Target, a DinB family protein from the FCB group: MNDQSRIRELLLEQLTGRNAHVDFQKAVENLSMSDLGKKPEHFPHTIWELIEHIRIAQHDIVAFSKDPDYESPNWPEGYWPESDKPDSMDEWQDSLEAIEKDHKEMEKLVKDKANDLLIPLKHGDGQTLFREAMLIVDHNAYHIGQIVQMRRVMDIW

Starting binder, a nanobody (VHH): QLQLVESGGGLVQAGGSMRLSCAASGSIGYYYVGWHRQAPGKQRELVAAIGRRRTNYDDSVKGRFTISRDNTKNTVYLQMNSLKVEDTAVYYCARFGIYEPELAYWGQGTQVTVSS

Backbone model:
Amino acid sequence: MNDQSRIRELLLEQLTGRNAHVDFQKAVENLSMSDLGKKPEHFPHTIWELIEHIRIAQHDIVAFSKDPDYESPNWPEGYWPESDKPDSMDEWQDSLEAIEKDHKEMEKLVKDKANDLLIPLKHGDGQTLFREAMLIVDHNAYHIGQIVQMRRVMDIW
Amino acid sequence: QLQLVESGGGLVQAGGSMRLSCAASGSIGYYYVGWHRQAPGKQRELVAAIGRRRTNYDDSVKGRFTISRDNTKNTVYLQMNSLKVEDTAVYYCARFGIYEPELAYWGQGTQVTVSS
Repeated sequence: MNDQSRIRELLLEQLTGRNAHVDFQKAVENLSMSDLGKKPEHFPHTIWELIEHIRIAQHDIVAFSKDPDYESPNWPEGYWPESDKPDSMDEWQDSLEAIEKDHKEMEKLVKDKANDLLIPLKHGDGQTLFREAMLIVDHNAYHIGQIVQMRRVMDIW
Repeated sequence: QLQLVESGGGLVQAGGSMRLSCAASGSIGYYYVGWHRQAPGKQRELVAAIGRRRTNYDDSVKGRFTISRDNTKNTVYLQMNSLKVEDTAVYYCARFGIYEPELAYWGQGTQVTVSS
């Protein structure tokens, strides 16, 4: 049966951002340190807060998928950063690197034919690797859309 | 289309116990699900939520309330022990967005009244 091979291929296409919309890298390119701490009127979060929310949630998904002993942050507050802006350029760069690292890790998990996409993870409550990968796609696209709209309102897109 | 129906509320004496149930018309599997309450004249506040491997309780109910769920029945429960008059409120069941509590489907609520 080759049914999971085609599913694996399509899922990887979704993860790699070859879709109808811009990907994370495009959404955050050319942001300055001062941009990261800004939010337009009526927006509840800064750009930095949204980027960190992406990082934390994506790490939660990947770590849960890999590690039966992984413990999620406190919900909901643990899925948001404590600060509304990065403390330094290094922290900004570390955030970007962590996001890319975890994204590549999910791609690797999906690419590995030894990993069944559709059998529930033994340590979960019915979650499959397919569902976890789709959750990354879903959650990232939502917040990337918010980031792009914030940048348009701020005239930095 | 997702419907959440609370049951089990009512009148109880202080120090007593009560169990609330919330039946969902669809899957609640790996979402955060739980309970908020709203006392007269106050804002709705989170009471308890249950997710993959973690529960979250408001400090005022820790040690007295226990949240649980049965995913095969799409049902979430709130066991309330050592009830206080201050626990009097309308209790709302909710299924939340996995990472955002504001993305919720709400039940109609069930009244819990704790008399002194």

All structures and binding effects described here were predicted by computation, and none was measured. Residues are numbered sequentially along each chain, without an antibody numbering scheme.

The site combined a helical surface with two loop regions. The target's helices presented nonpolar side chains such as Ile61, Phe64 and Leu135 alongside the charged Asp60, Arg131 and Glu132. One loop region ran from Glu71 to Trp75, the other from His123 to Gln127. In the starting model, the nanobody's CDR3 lay against the helices and Trp75, while CDR1 and CDR2 each reached both loop regions.

## Variant 1: R54G

R54G, in CDR2, was predicted to be harmless. The binder's Arg54 had rested against target Ser72 and Pro73, with hydrogen bonds to the Ser72 backbone and to Asn74. Glycine, which has no side chain, kept no consistent contact. That these interactions could go at no evident cost suggests they contributed little net binding energy, as is common for polar contacts that compete with water. The starting design remained the baseline.

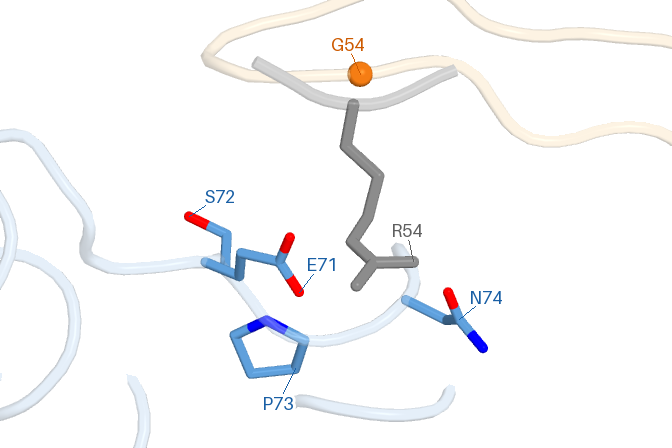
R54G near target Glu71, Ser72, Pro73 and Asn74, with the old side chain in gray, the new one in orange and target residues in blue. Dashes in these pictures mark polar contacts in a single prediction; the description keeps to bonds found in a majority of the models.

## Variant 2: Y30L

With Y30L in CDR1, predicted affinity was higher. Tyr30 had lain against target Gln127 and Arg131. Leucine kept both contacts, added Gly126, and formed a hydrogen bond from its own backbone to Arg131. Elsewhere, the backbone of binder Arg53 bonded to target Asp125, and binder Asn56 settled against target Trp75. The smaller aliphatic side chain may have let CDR1 sit more snugly against this loop. Y30L was carried into the baseline.

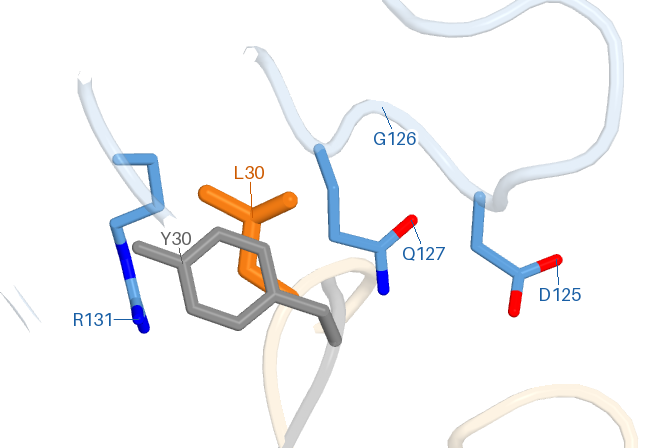
Y30L beside target Asp125, Gly126, Gln127 and Arg131.

## Variant 3: G51Y

The CDR2 substitution G51Y lowered predicted affinity. Gly51 had made no lasting contact, and the tyrosine only grazed target Gln127. Binder Ala49 lost its contact with target Trp75, and binder Arg53 exchanged hydrogen bonds to the target backbone at Pro68 and His123 for one at Gly124, while binder Arg52 gained a bond to Ser72. In these surroundings, the large ring appears to have displaced its neighbours without finding a useful surface itself. The baseline kept Gly51.

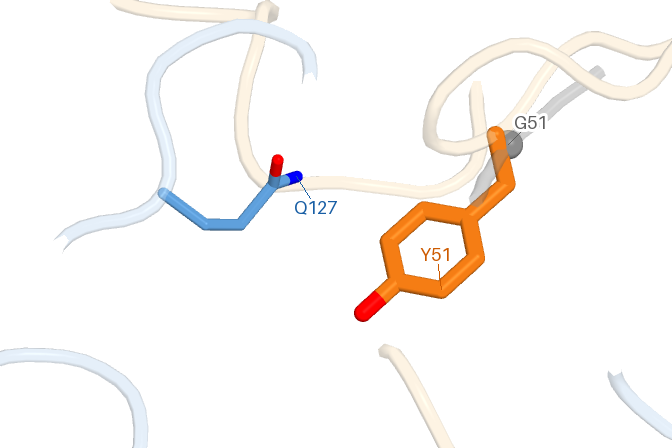
G51Y with target Gln127.

## Variant 4: F96Y

F96Y, in CDR3, left predicted affinity about the same. Both rings lay against target Trp75, and the added hydroxyl found no partner on the target. The only other change was that binder Arg54 no longer rested on target Asn74. The aromatic ring common to both residues probably supplied what this position needed. The substitution was not kept.

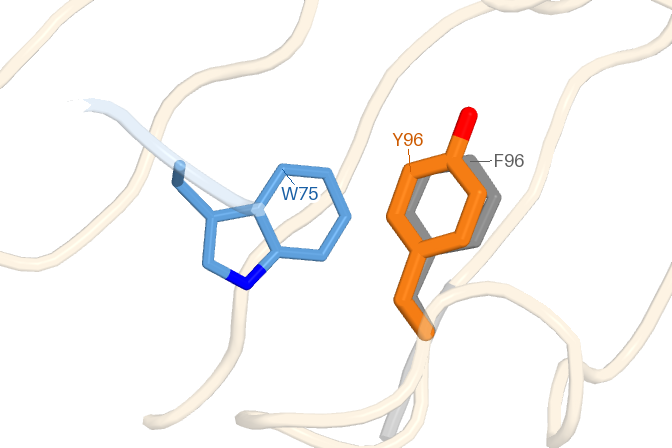
F96Y next to target Trp75.

## Variant 5: L30P

L30P was predicted to be very harmful. Proline still touched target Gln127 and Arg131, but lost leucine's contact with Gly126 and its backbone hydrogen bond to Arg131. Binder Arg53 also lost contacts with target His123 and Asp125, and new hydrogen bonds elsewhere did not compensate. Proline restricts the backbone and has no amide hydrogen, so it may have prevented the CDR1 conformation that suited this loop. Leu30 stayed.

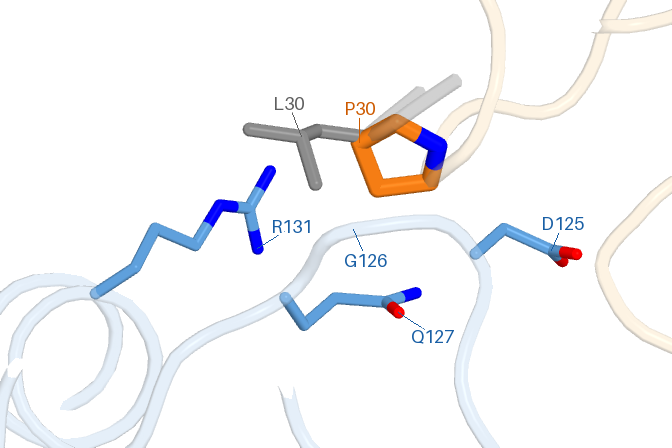
L30P with target Asp125, Gly126, Gln127 and Arg131.

## Variant 6: Y99F

Y99F, in CDR3, made no appreciable difference to predicted affinity. Tyr99 had sat among target Ala57, Ile61, Tyr79, Leu135 and His139 and formed a hydrogen bond to Asp60. Phenylalanine kept the packing and gave up the bond. Filling this largely nonpolar patch therefore seemed to matter more than the hydroxyl did. The baseline retained Tyr99.

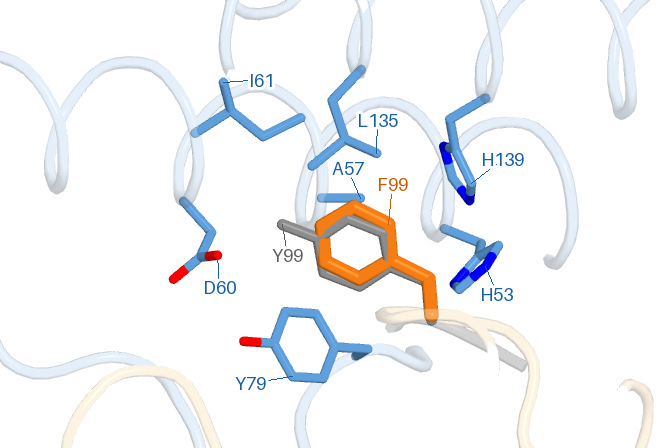
Y99F among target residues including Ala57, Asp60, Ile61, Tyr79, Leu135 and His139.

## Variant 7: R52I

Predicted affinity was lower with R52I in CDR2. Arg52 had formed salt bridges with target Asp60 and Glu132 and leaned on Phe64, whereas isoleucine merely brushed Asp125 and Gln127. Binder Leu30 also lost target Gly126, and binder Arg53 lost its bonds to the Pro68 and His123 backbones. A short, branched hydrocarbon presumably lacked both the reach and the polar tip to engage the acidic patch. Arg52 was retained.

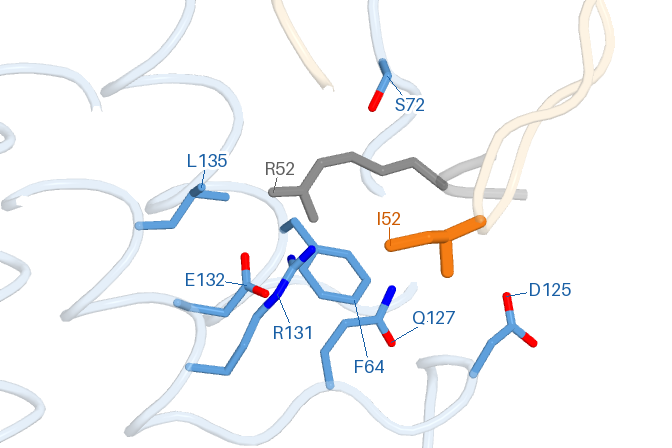
R52I amid target residues including Phe64, Asp125, Gln127 and Glu132.

## Variant 8: Y32P

Y32P, in CDR1, was predicted to be helpful. Tyrosine and proline both contacted target Trp75, so the local contacts do not explain the gain. Other binder residues shifted: Leu30 reached target Asp125, Asn56 met Asn74, and Arg53 gained Phe64 while giving up contacts with His123 and Asp125. Proline may have steadied CDR1, or removing the bulky ring may have let the binder seat differently. Y32P joined Y30L in the baseline.

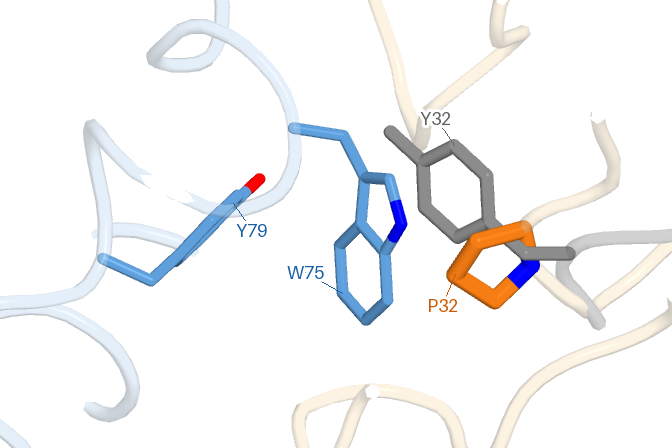
Y32P near target Trp75 and Tyr79.

## Variant 9: R54K

Predicted affinity was essentially unchanged by R54K. In this baseline Arg54 formed a salt bridge with target Glu71, bonded to the Ser72 backbone, and lay along Ser72 and Asn74. Lysine preserved the salt bridge, rested against Glu71 and Ser72, and hydrogen-bonded to Asn74. Either long, positive side chain apparently suited this polar loop. The baseline did not change.

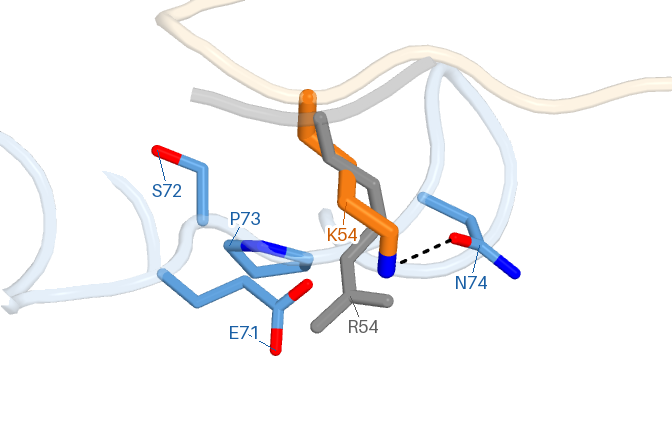
R54K along target Glu71, Ser72, Pro73 and Asn74.

## Variant 10: A49R/R53V

The CDR2 pair A49R/R53V gave much lower predicted affinity. Arg49 kept alanine's contact with target Trp75 and added a hydrogen bond to its backbone. Arg53 had touched target Phe64, Glu71 and Ser72 and formed hydrogen bonds with Pro68 and Ser72, but valine retained only a glancing contact with Phe64. Neighbouring Arg54 also lost packing against the target loop. The losses at position 53 offer the more obvious explanation, although neither substitution was tested alone and a bulky Arg49 could have contributed. Neither was kept.

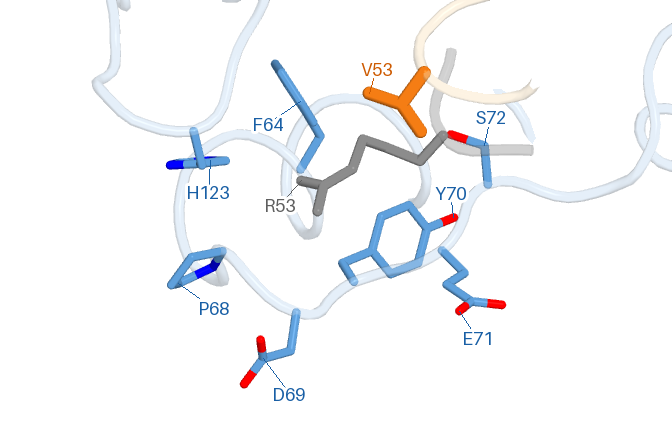
R53V with target residues including Phe64, Pro68, Glu71, Ser72 and His123.

## Variant 11: F96Y

F96Y, now in the baseline containing Pro32, was again predicted to be harmless. Tyrosine took over phenylalanine's contact with target Trp75, and no other contact changed. The same result in two backgrounds supported the view that the hydroxyl was tolerated but added nothing. Phe96 remained.

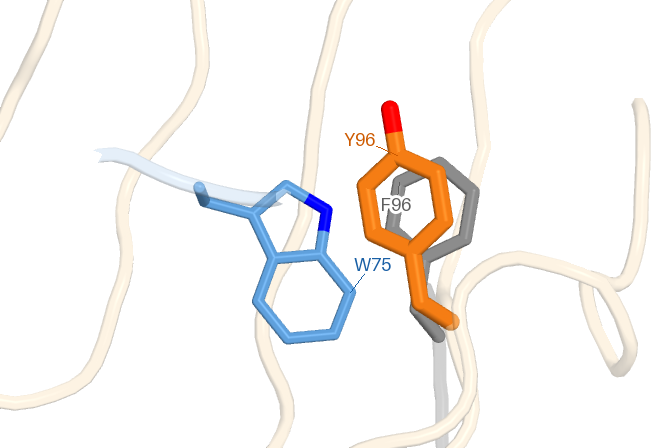
F96Y alongside target Trp75.

## Variant 12: Y99F

Repeating Y99F with Pro32 present left predicted affinity at about the baseline level. Phenylalanine stayed among target Ala57, Ile61, Tyr79, Leu135 and His139, but lacked tyrosine's interactions with Asp60 and its backbone hydrogen bond to His53. Gains elsewhere, including a bond from binder Asn56 to target Glu77, came with some lost packing. Once more the ring appeared to be the useful part, and Tyr99 stayed.

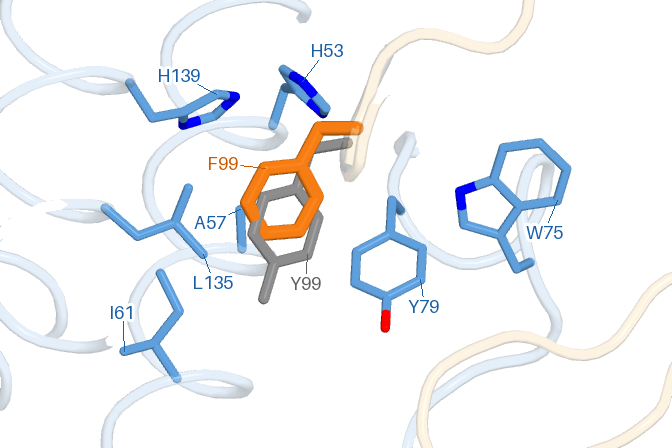
Y99F among target residues including His53, Ala57, Ile61, Tyr79, Leu135 and His139.

## Variant 13: G51Y/R54K

Together, G51Y/R54K raised predicted affinity. Gly51 had scarcely reached target Trp75, whereas Tyr51 lay against both Trp75 and Tyr79. Lys54 kept the salt bridge to target Glu71 and bonded to Asn74, as in variant 9. Among other shifts, binder Arg53 moved from target Phe64 to His123, binder Asn56 bonded to Glu77, and binder Tyr99 lost its bond to Asp60.

Because R54K alone had been neutral in the same baseline, the gain probably came from Tyr51, though cooperation between the two cannot be excluded. Yet G51Y had been predicted to be harmful in variant 3, when binder position 32 was still tyrosine. One plausible reading is that Y32P freed room beside target Trp75, allowing the new ring to join an aromatic cluster. Both substitutions entered the baseline.

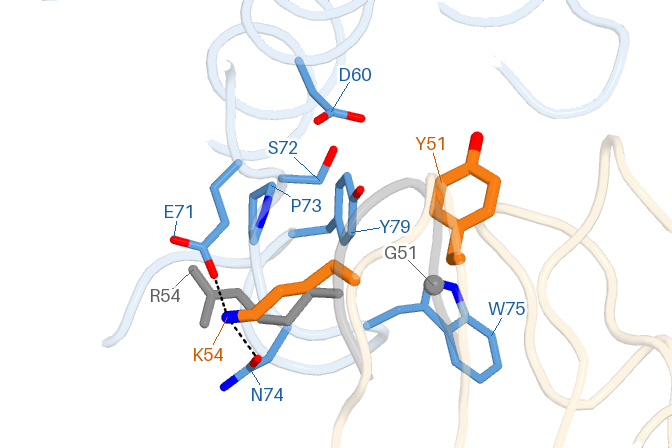
G51Y/R54K with target residues including Glu71, Ser72, Asn74, Trp75 and Tyr79.

## Variant 14: R52Q

R52Q was predicted to be harmless. Glutamine gave up arginine's salt bridges to target Asp60 and Glu132, but hydrogen-bonded to Asp60 and Ser72 and stayed against Phe64. It also removed a positive charge close to target Arg131, which may have offset the loss. Read alongside R52I, this suggested that the position needed reach and hydrogen bonding more than charge. The baseline kept Arg52.

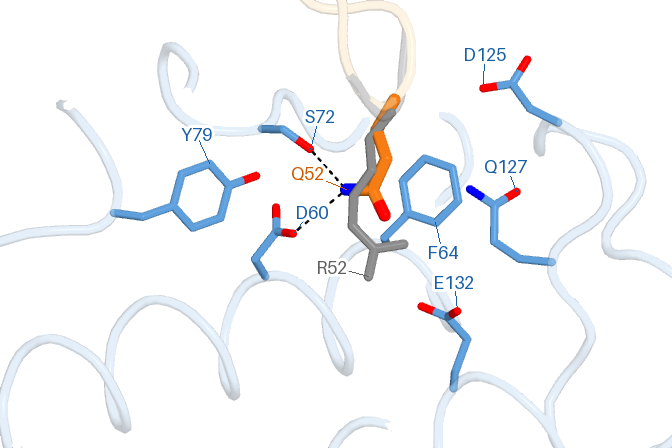
R52Q near target residues including Asp60, Phe64, Ser72 and Glu132.

## Variant 15: A49G/N56T

A49G/N56T, both in CDR2, resulted in lower predicted affinity. Removing the Ala49 methyl group ended its contact with target Trp75. Asn56 had rested on target Asn74 and hydrogen-bonded to Glu77 and the Trp75 backbone, while threonine only skimmed Asn74 and Trp75. Its shorter, branched side chain probably could not stand in for the amide. Both substitutions removed contacts around Trp75, so their shares of the cost could not be separated. The pair was dropped.

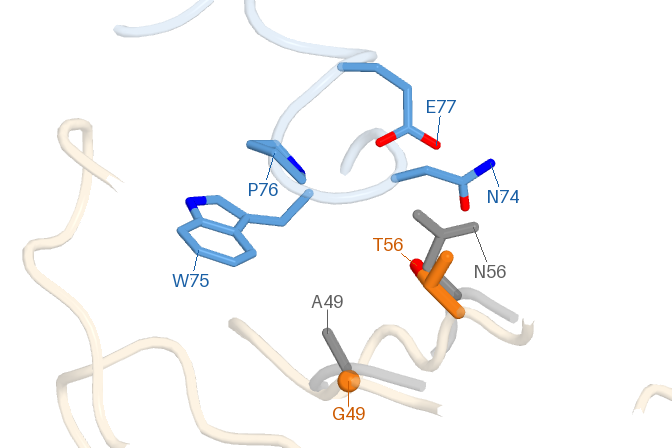
A49G/N56T beside target Asn74, Trp75, Pro76 and Glu77.

## Variant 16: R53D/N56Q

Predicted affinity was far lower for R53D/N56Q. Arg53 had lain against target His123 and bonded to its backbone, but aspartate made only a marginal contact with Tyr70. Gln56 preserved the bond to the target's Trp75 backbone while losing Asn74 and Glu77. Binder Tyr51, Arg52 and Lys54 each lost packing too, suggesting a wider disturbance of CDR2. A negative charge may have been poorly suited to a site so rich in acidic residues, but the longer amide at position 56 could also have been responsible. The baseline stood.

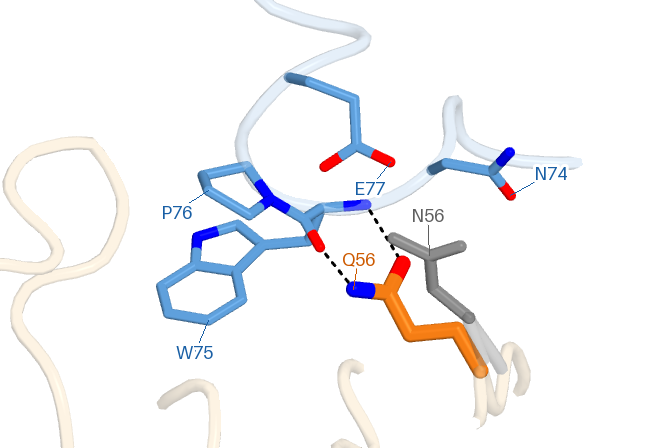
N56Q with target Asn74, Trp75, Pro76 and Glu77.

## The final design and what the predictions favor

The best design was variant 13, which carried Y30L/Y32P/G51Y/R54K. Its predicted affinity was far higher than that of the start, and its interface was modelled with confidence.

Final sequence: QLQLVESGGGLVQAGGSMRLSCAASGSIGLYPVGWHRQAPGKQRELVAAIYRRKTNYDDSVKGRFTISRDNTKNTVYLQMNSLKVEDTAVYYCARFGIYEPELAYWGQGTQVTVSS

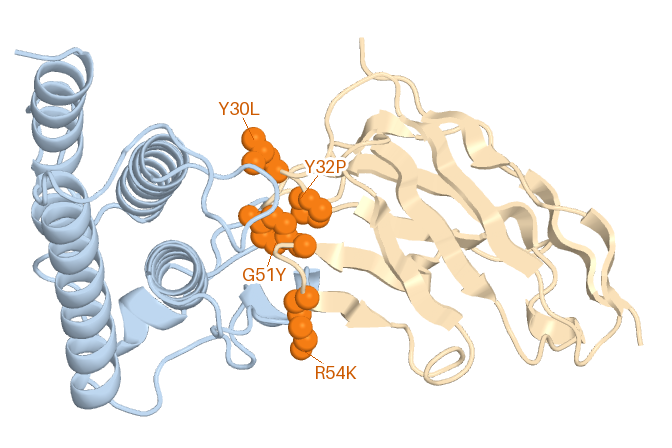
The whole final complex, with the target in pale blue, the binder in pale orange and the side chains that differ from the start as orange spheres.

The predictions favor a binder that surrounds target Trp75 with nonpolar and aromatic groups, here Pro32, Ala49, Tyr51, Phe96 and Pro101, supported by hydrogen bonds from Asn56 and the Ile98 backbone. Tyrosine at position 51 was favored only in a design that already had proline at 32. Either phenylalanine or tyrosine serves at position 96, and also at 99, where the ring fills the patch around target Ala57 and Leu135.

Near target Gln127 and Arg131, the predictions prefer leucine at binder position 30 to tyrosine, and strongly to proline. Position 52 calls for a long polar side chain, arginine or glutamine, that can reach target Asp60, and isoleucine is best avoided there. Position 54 is permissive, having accepted both glycine and lysine. Ala49, Arg53 and Asn56 are best preserved, although the evidence comes only from paired substitutions: every pair that altered them lowered predicted affinity, most sharply when Arg53 was among the residues replaced.